Substitutions in an antibody Fv against a bacterial CdiI immunity protein

The starting design is an antibody Fv modelled against a bacterial CdiI immunity protein domain-containing protein, where it sits across two loops and the neighbouring helices. Every structure and binding effect described here is a computed prediction, not a measurement.

Target sequence: MKAKQDIFDLLSLLKVFDANYVSDEDCLKLNGLNVNQPDDVITAVRSLLLPEFNTYPQGSQQRLIALLRSTIFESSEDFSALFDRIELAFDNEVVDKRAFMSALLVGIESDF

Starting design: VH: QITLKESGPTLVKPTQTLTLTCTVSGFSLSKQSFHWIRQPPGKALEWLGVIYYNDRKKYNAAFMSRLTITKDNSKNQVVLTMNNMDPVDTATYYCARRPRRVDGFAYWGQGTLVTVSS VL: DIQMTQSPSSLSASVGDRVTITCKASQDIGYYVAWYQQKPGKAPKLLIYDASSRATGVPDRFSGSGYGTDFTFTISSLQPEDIATYFCQQTVQAPWTFGQGTKLEIK

Here is the predicted structure of the unmutated complex.
């Protein structure tokens, strides 16, 4: 199991979707999106996460992508430590946490 | 300008139900989350609960058996209901909000002191 | 629940002094800590979030640092208007919990 830093780094990627952080404008961008549809997650990533992520230092971007990828590939990972700490601002709840995190990665790595 | 204002009774008898209203000005409730936090005189702040923009709720386990938070979007109001009040529940009650990308409560109402006594 | 324990509980200092207040979390919370100022009869005012980020409009004499369980809040040169009680808060998970406060007075 990786260091405590890893969970807080992954949490930082989700904070833009945290129901405790979102503004009226952010909510409008998420309105109607289904958190269990990969294309809708990718839309949310492009709308809220990428503008902030793209301001991170290049090394930090690469490290976070590598961490997210390695965590998704760890078959024993159930993401409970992450999802127990955050309430997402989507209109519905995540059913498959791995699928959600995989769609998050696709959104981060895709062309604009 | 965004403002929050708590209103309700200042005196409640033991065993009675407290109802407080947070009136929000300057934006719509329907896309925001609101918290209730209280402070007993001379003591630490205690988080009571939150109602999210999508009406889901989370309560502090210490209070959840007697605590209800609701929204009335037509009146731009968030409502706290707390059953079976006791003198130890005497506190200033605040509604509060966290702004975008800030890990902290940056918006607070002025607070309302609720005294629970015979 | 995550407990936040502040030290000291009260503090007297002179104008111009450097003031340091500490907060210890009962478990690792990364950098997810906030600091508040509260004057009598008023709501708390957010000063610092994410351990070291100043909230909008907060003077640069206020600073914070720390990671994990041990956090420090500093006023670099105390001003008369800084008389208040100061609280830390963990911002990582519900129930969001606050320190008991440090009452700061001028000598």
């Amino acid at each position: 199991m990786k260091a405590k830093q890893d969970i807080f780094d992954l949490l930082s990627l989700l904070k833009v979707f945290d129901a405790n952080y979102v503004s009226d404008e952010d909510c409008l961008k998420l309105n109607g999106l289904n958190v269990n549809q990969p294309d809708d997650v990718i839309t949310a990533v492009r709308s809220l996460l990428l503008p902030e992520f793209n301001t991170y230092p290049q090394g930090s971007q690469q490290r976070l992508i590598a961490l997210l990828r390695s965590t998704i590939f760890e078959s024993s990972e159930d993401f409970s430590a992450l999802f127990d700490r955050i309430e997402l601002a989507f209109d519905n709840e995540v059913v498959d946490k791995r699928a959600f995190m995989s769609a998050l990665l696709v959104g981060i790595e895709s062309d604009f | 300008q965004i403002t929050l204002k708590e209103s309700g009774p200042t005196l409640v008898k033991p065993t009675q139900t407290l109802t407080l209203t947070c009136t929000v000005s300057g934006f719509s409730l329907s896309k925001q989350s609101f918290h209730w936090i209280r402070q007993p005189p001379g003591k630490a702040l205690e988080w009571l609960g939150v109602i999210y923009y999508n009406d889901r709720k989370k309560y502090n386990a210490a209070f959840m058996s007697r605590l209800t938070i609701t929204k009335d979007n037509s009146k731009n109001q968030v409502v706290l209901t707390m059953n079976n009040m006791d003198p130890v529940d005497t506190a200033t009650y605040y509604c509060a909000r966290r702004p975008r990308r800030v890990d902290g409560f940056a918006y607070w109402g002025q607070g309302t002191l609720v005294t629970v006594s015979s | 629940d995550i407990q936040m324990t502040q030290s000291p509980s009260s503090l007297s200092a002179s104008v111009g002094d450097r003031v340091t207040i500490t907060c210890k979390a009962s478990q690792d919370i990364g950098y997810y800590v906030a600091w508040y100022q509260q004057k009598p009869g008023k709501a708390p005012k957010l000063l610092i979030y994410d351990a070291s980020s100043r909230a909008t409009g907060v003077p640069d004499r206020f600073s914070g640092s720390g990671y994990g369980t041990d956090f420090t809040f500093t006023i670099s040169s105390l001003q008369p208007e800084d008389i208040a009680t100061y609280f830390c808060q963990q911002t990582v998970q519900a129930p969001w919990t606050f320190g008991q406060g440090t009452k700061l007075e001028i000598k």

Numbering is sequential along each chain. Heavy-chain CDR-H2 lies along target E87 to E93, while CDR-H1 meets target A19, N20 and D24. In CDR-H3, heavy-chain R100, R101 and D103 form salt bridges with target D26, E52 and K15, respectively. The light chain covers the helix around target F8 and reaches target R85. Each step alters the best design so far, called the incumbent.

Step 1. Light-chain I29->Y is predicted to bind far more weakly than the starting design and is dropped. This CDR-L1 isoleucine only grazes target F8, and the variant has no reliable pose. With so little contact to lose, the larger ring may be disturbing the loop itself.

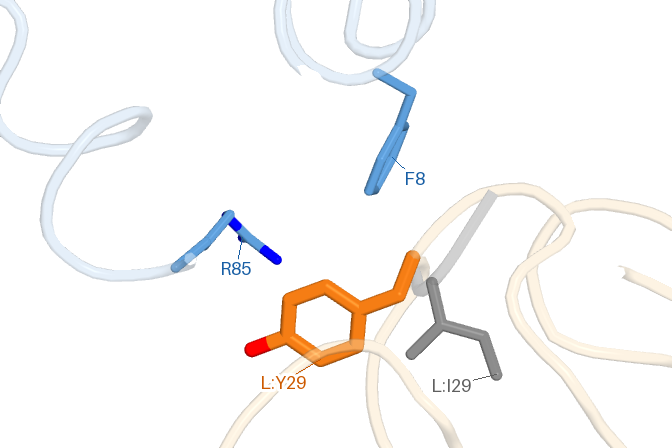
Light-chain I29->Y laid onto the incumbent's pose, with the old side chain gray, the new one orange, and target F8 and R85 blue. Each close-up shows one of several predicted models, with close polar atoms joined by dashes; a bond that most other predictions lack is treated as absent in the text.

Step 2. Heavy-chain R100->Y and light-chain G30->Y together are predicted to bind more weakly, so the incumbent stays. The arginine rests against target S23 and pairs with target D26, while the glycine just brushes target F8. Tyrosine cannot keep that salt bridge, but the variant's placement is uncertain and either substitution could be responsible.

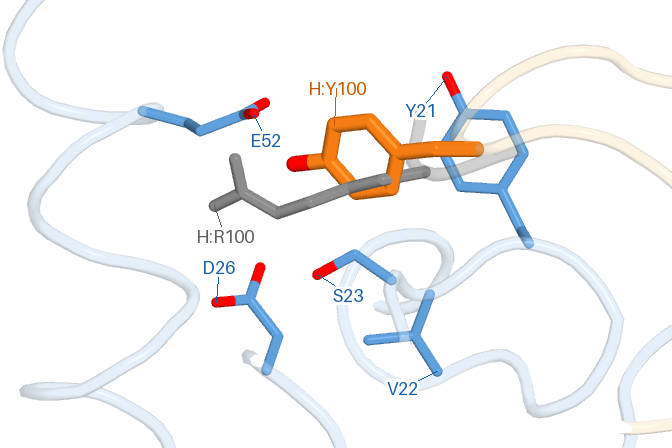
Heavy-chain R100->Y near target Y21, S23 and D26.

Step 3. With heavy-chain R101->N and light-chain Q93->L, the Fv is predicted to bind more weakly, and the pair is set aside. The arginine contacts target V16 and E52, and the glutamine hydrogen-bonds to target R85. The replacements give up a charge and a polar amide, though no dependable pose shows which matters.

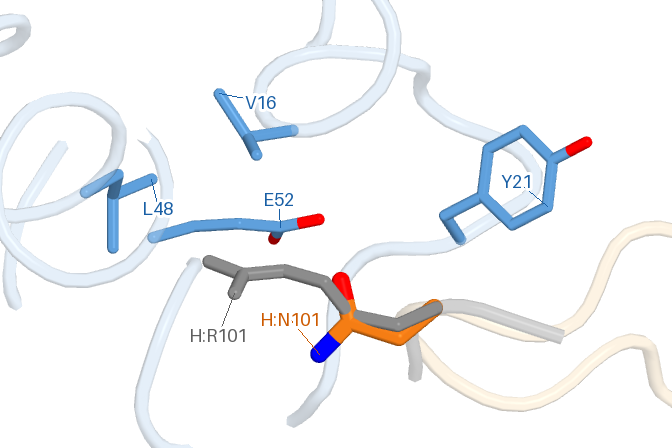
Heavy-chain R101->N laid onto the incumbent's pose, near target V16, Y21 and E52.

Step 4. Heavy-chain R101->K leaves predicted binding about the same and is not adopted. In place of arginine's contacts with target V16 and E52, the lysine lies against target Y21 and makes a backbone-to-backbone hydrogen bond with it. The salt bridge to target E52 therefore seems replaceable.

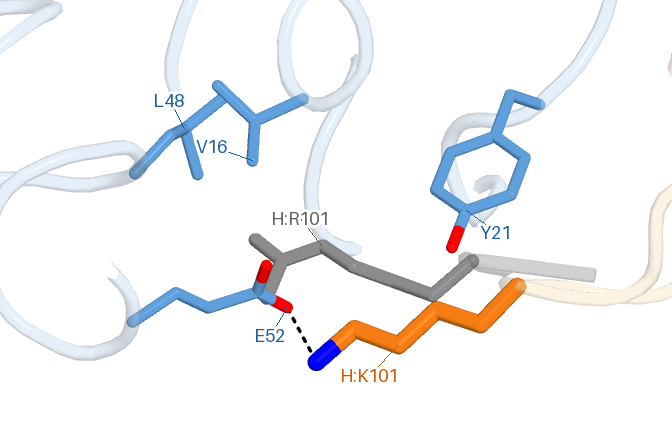
Heavy-chain R101->K among target V16, Y21, L48 and E52.

Step 5. Combining heavy-chain D103->E with light-chain D28->P gives a variant predicted to bind more weakly, and neither is kept. The heavy-chain aspartate pairs with target K15 and hydrogen-bonds to target Y21; the light-chain one touches target K4 and F8. A longer acid might fit poorly, or proline might strain CDR-L1, but the new contacts are uncertain.

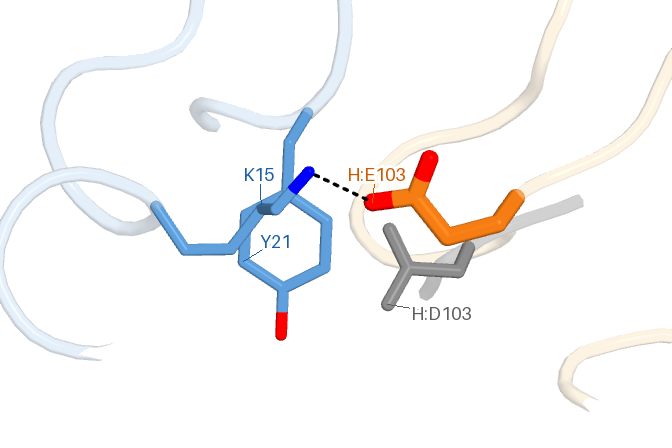
Heavy-chain D103->E beside target K15 and Y21.

Step 6. Heavy-chain F27->H plus heavy-chain R101->I is predicted to bind far more weakly and is discarded. The phenylalanine sits against target D24, and the arginine reaches target E52. Changing an aromatic that often supports CDR-H1, or putting a branched side chain in CDR-H3, could reshape either loop. No trustworthy pose settles the question.

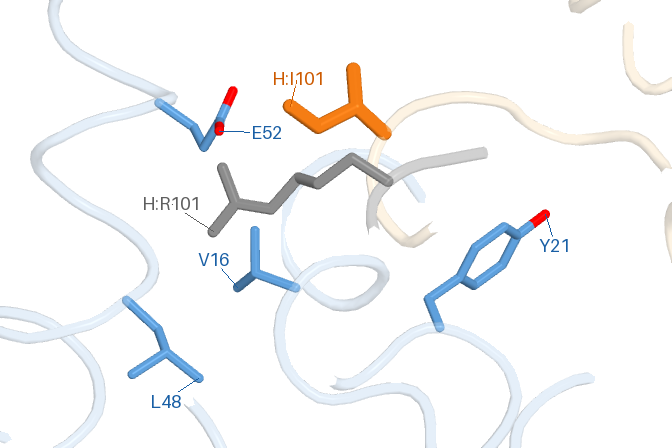
Heavy-chain R101->I near target V16, Y21, L48 and E52.

Step 7. After heavy-chain S33->Y, the Fv is predicted to bind more weakly, so serine stays. It hydrogen-bonds to the backbone of target A19, a close approach that probably leaves little room for a ring. The tyrosine's own position is unresolved.

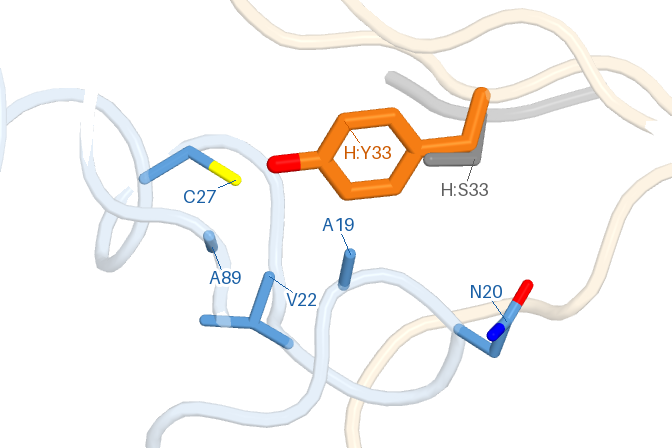
Heavy-chain S33->Y near target A19, N20 and V22.

Step 8. Light-chain G30->E is predicted to bind far more weakly and is rejected. The glycine makes only glancing contact with target F8, and the variant cannot be placed reliably. As a lone substitution, this suggests that CDR-L1 needs glycine's small size or backbone freedom here, though the added charge may also matter.

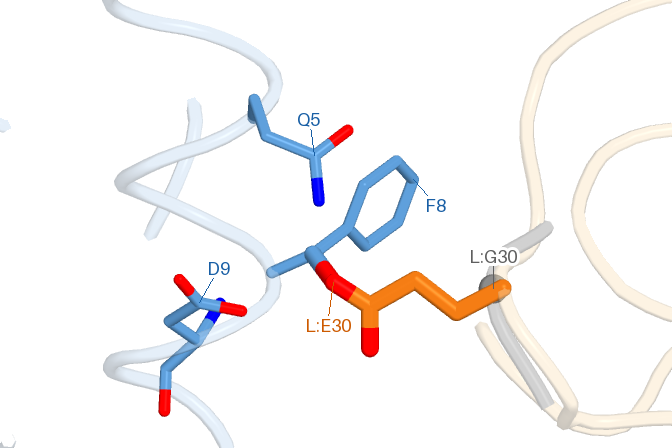
Light-chain G30->E beside target Q5, F8 and D9.

Step 9. A variant carrying heavy-chain K31->L and light-chain G30->L is predicted to bind far more weakly, leaving the incumbent in place. The lysine lies against target D24 and the glycine near target F8; where the leucines sit is unclear. Losing the glycine could suffice, as step 8 suggests, but the effects are not separated.

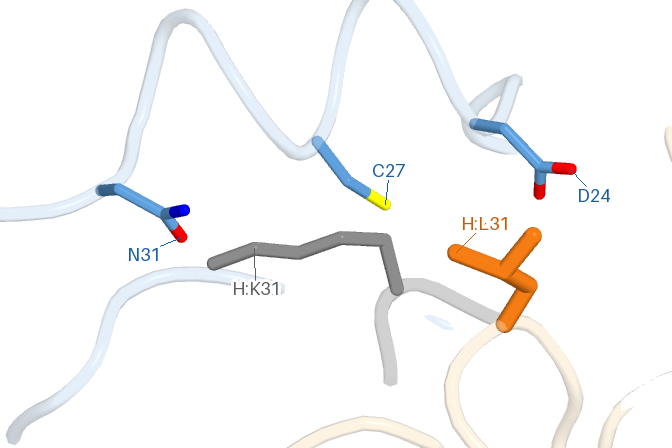
Heavy-chain K31->L near target D24, C27 and N31.

Step 10. Heavy-chain V102->I is predicted to bind about as tightly as the incumbent, which stays. Both side chains only skim target Y21, so the extra carbon appears to add no useful packing. Elsewhere, light-chain Y67 loses its hydrogen bond to target Q5 without evident cost.

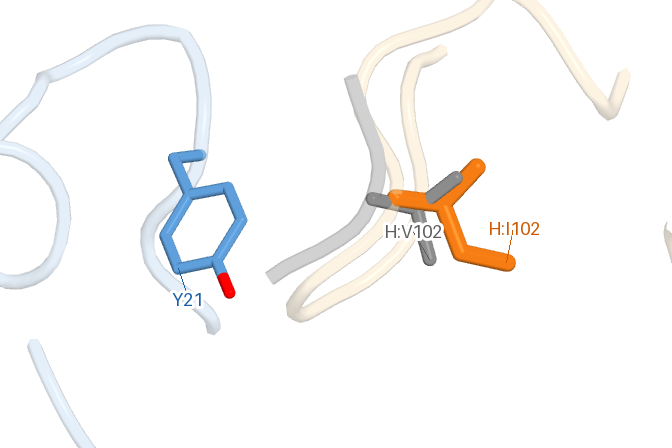
Heavy-chain V102->I beside target Y21.

Step 11. With heavy-chain Y52->N, the design is predicted to bind more weakly, and tyrosine is retained. Its ring lies against target A19 and E87, spanning both target loops. Asparagine is probably too small to do the same, although the variant has no dependable pose.

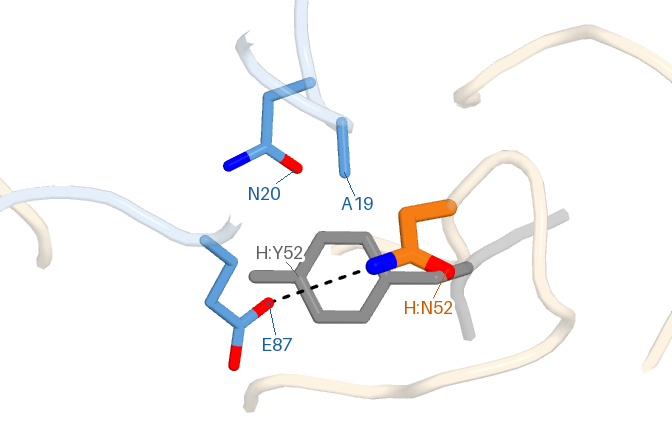
Heavy-chain Y52->N near target A19, N20 and E87.

Step 12. Heavy-chain R56->N with light-chain G30->V is predicted to bind far more weakly, and both are dropped. The arginine forms salt bridges with target E87 and E93 and hydrogen-bonds to the backbone of target L88. Short, neutral asparagine seems ill suited to that acidic loop, but the pose is uncertain and losing the glycine might alone explain the result.

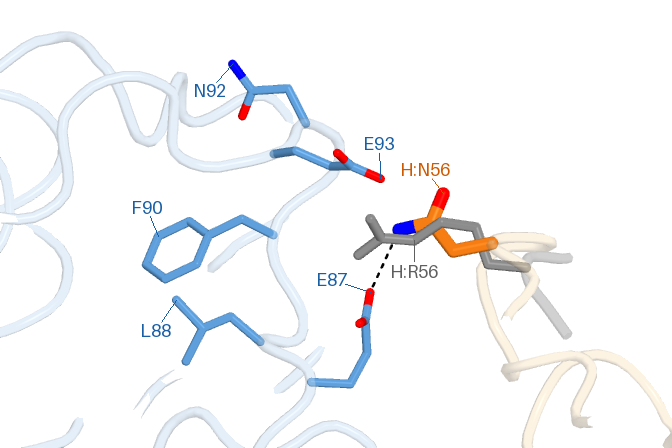
Heavy-chain R56->N near target E87, L88 and E93.

Step 13. Heavy-chain K31->N and heavy-chain R100->E together are predicted to bind more tightly, making a new incumbent. The lysine's packing on target D24 gives way to faint contacts with target D24, C27 and L28. The glutamate loses arginine's salt bridge to target D26 and only brushes target Y21, V22 and S23. Heavy-chain R101 also stops packing against target E52, as does heavy-chain D103 against target Y21. These contacts do not explain the gain, and neither substitution can be credited alone.

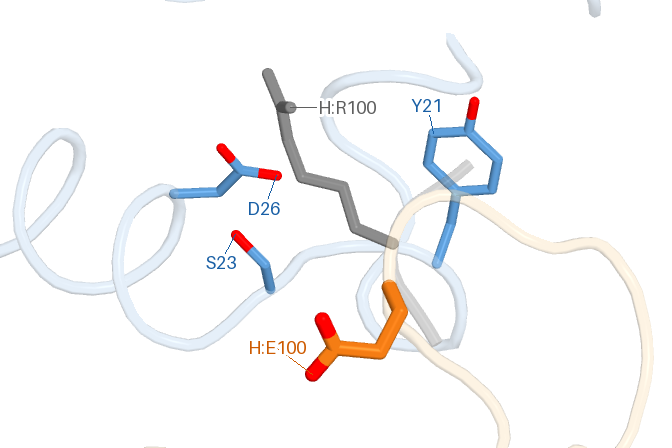
Heavy-chain R100->E near target Y21, S23 and D26.

Step 14. Heavy-chain D103->Y is predicted to bind more tightly and is carried forward. The aspartate pairs with target K15 but also sits near the like charge of target D18. Tyrosine instead hydrogen-bonds to target D18 and lies against target D18, N20 and Y21, so relieved repulsion and broader packing plausibly outweigh the lost salt bridge. Heavy-chain R98 gains a hydrogen bond to target N20 and is no longer close to the positive target K15, while heavy-chain S33 and H35 lose their hydrogen bonds to the target.

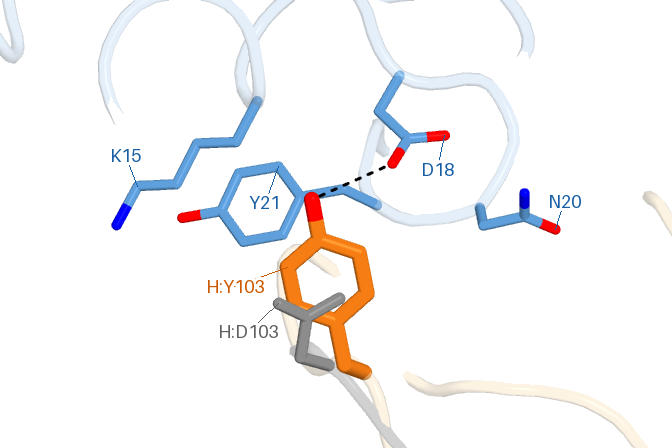
Heavy-chain D103->Y among target K15, D18, N20 and Y21.

Step 15. Heavy-chain R101->N, now alone, makes little difference to predicted binding, so arginine remains. In this incumbent the arginine pairs with target D26. Asparagine gives that up, and heavy-chain R98 loses its hydrogen bond to target N20. Both residues, however, keep the packing and backbone hydrogen bond with target Y21, which may matter more here than charge.

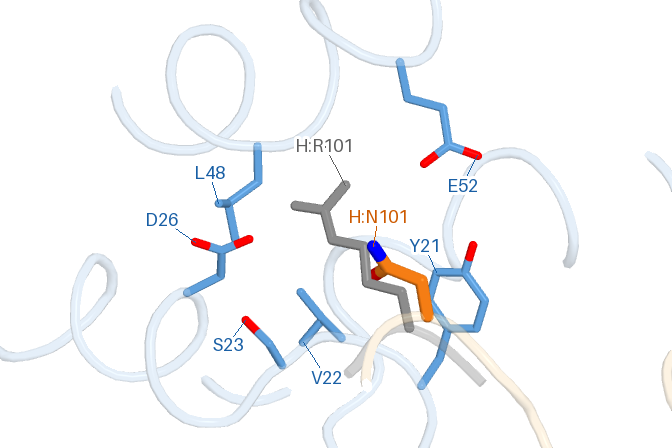
Heavy-chain R101->N near target Y21, D26 and E52.

Step 16. With heavy-chain Q32->H, predicted binding is essentially unchanged, and the incumbent stands. The glutamine is by now at the edge of contact with target D24. Histidine sits more fully against it, but that added contact apparently brings no net benefit.

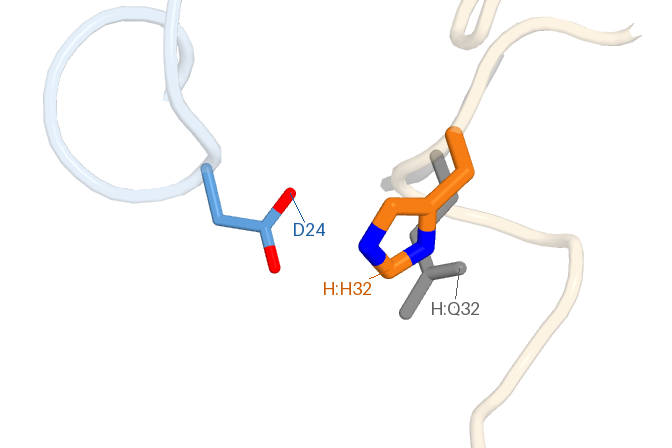
Heavy-chain Q32->H beside target D24.

Step 17. Pairing heavy-chain N31->Y with heavy-chain Y53->H yields a design predicted to bind more tightly, and both are kept. Where asparagine only grazes target D24, the new tyrosine covers target D24, C27 and L28. Histidine preserves the old ring's packing on target C27 and A89 and its hydrogen bond to the latter's backbone. Heavy-chain R56 also gains a hydrogen bond to the backbone of target D91. Covering the partly hydrophobic helix surface is a plausible cause, but neither substitution is tested alone.

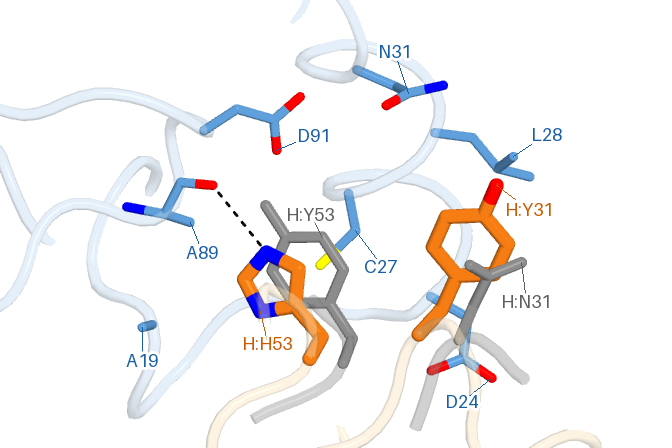
Heavy-chain N31->Y and Y53->H near target D24, C27, L28 and A89.

Step 18. Light-chain Q93->L, on its own, is predicted to bind more tightly and joins the incumbent. Leucine gives up glutamine's hydrogen bond to target R85 but rests against both target D84 and R85. Light-chain V92 now meets target R85 too, while heavy-chain Y103 loses packing on target K15. The aliphatic parts of these charged target residues may suit a nonpolar partner. The same substitution belongs to the losing pair in step 3, so its companion or the earlier background probably matters there.

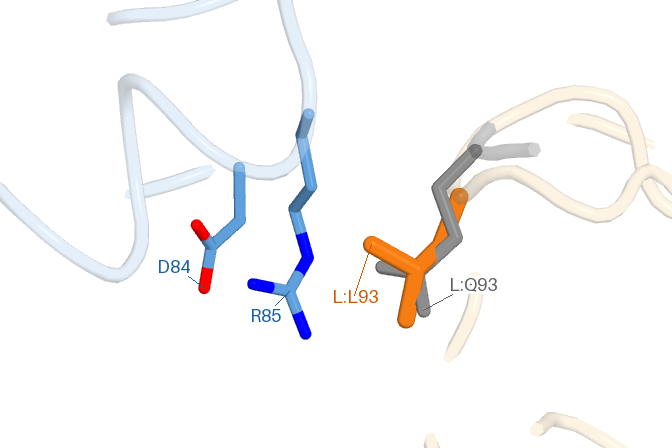
Light-chain Q93->L beside target D84 and R85.

The best design overall comes from step 18, carrying heavy-chain K31->Y, Y53->H, R100->E and D103->Y with light-chain Q93->L. It is predicted to bind far more tightly than the start, and its interface is modelled with confidence.

Final design: VH: QITLKESGPTLVKPTQTLTLTCTVSGFSLSYQSFHWIRQPPGKALEWLGVIYHNDRKKYNAAFMSRLTITKDNSKNQVVLTMNNMDPVDTATYYCARRPERVYGFAYWGQGTLVTVSS VL: DIQMTQSPSSLSASVGDRVTITCKASQDIGYYVAWYQQKPGKAPKLLIYDASSRATGVPDRFSGSGYGTDFTFTISSLQPEDIATYFCQQTVLAPWTFGQGTKLEIK

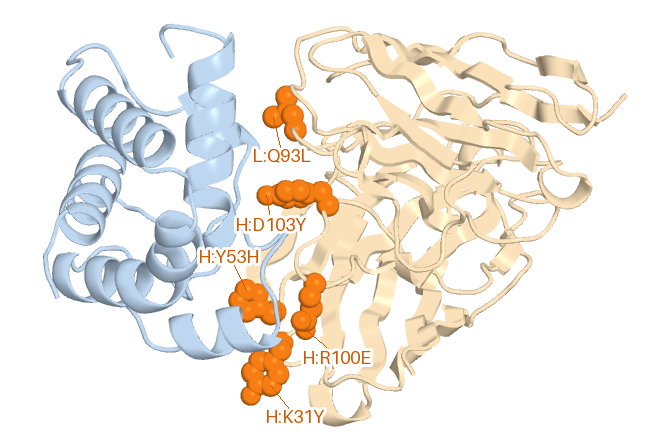
The final complex, with the target pale blue, the binder pale orange and the side chains that differ from the start as orange spheres.

Against this target, the predictions favor aromatic cover around target D18 to L28. Heavy-chain Y103 offers a ring and a hydrogen bond where an acid would face target D18, and heavy-chain Y52, heavy-chain R98 and light-chain W96 surround target N20. Heavy-chain Y31 and H53, favored as a pair, cover the adjoining helix. Along target E87 to E93, the models retain the long, positive heavy-chain R56 and the backbone hydrogen bond from heavy-chain N54, and beside target D84 and R85 they prefer leucine at light-chain 93.

Charge in CDR-H3 is a less reliable guide. Heavy-chain 101 tolerates lysine or asparagine in the backgrounds tried, and heavy-chain E100, never tested alone, sits near the like charge of target D24. The predictions favor keeping light-chain G30, and avoiding tyrosine at light-chain 29 or heavy-chain 33 and a small polar replacement for heavy-chain Y52.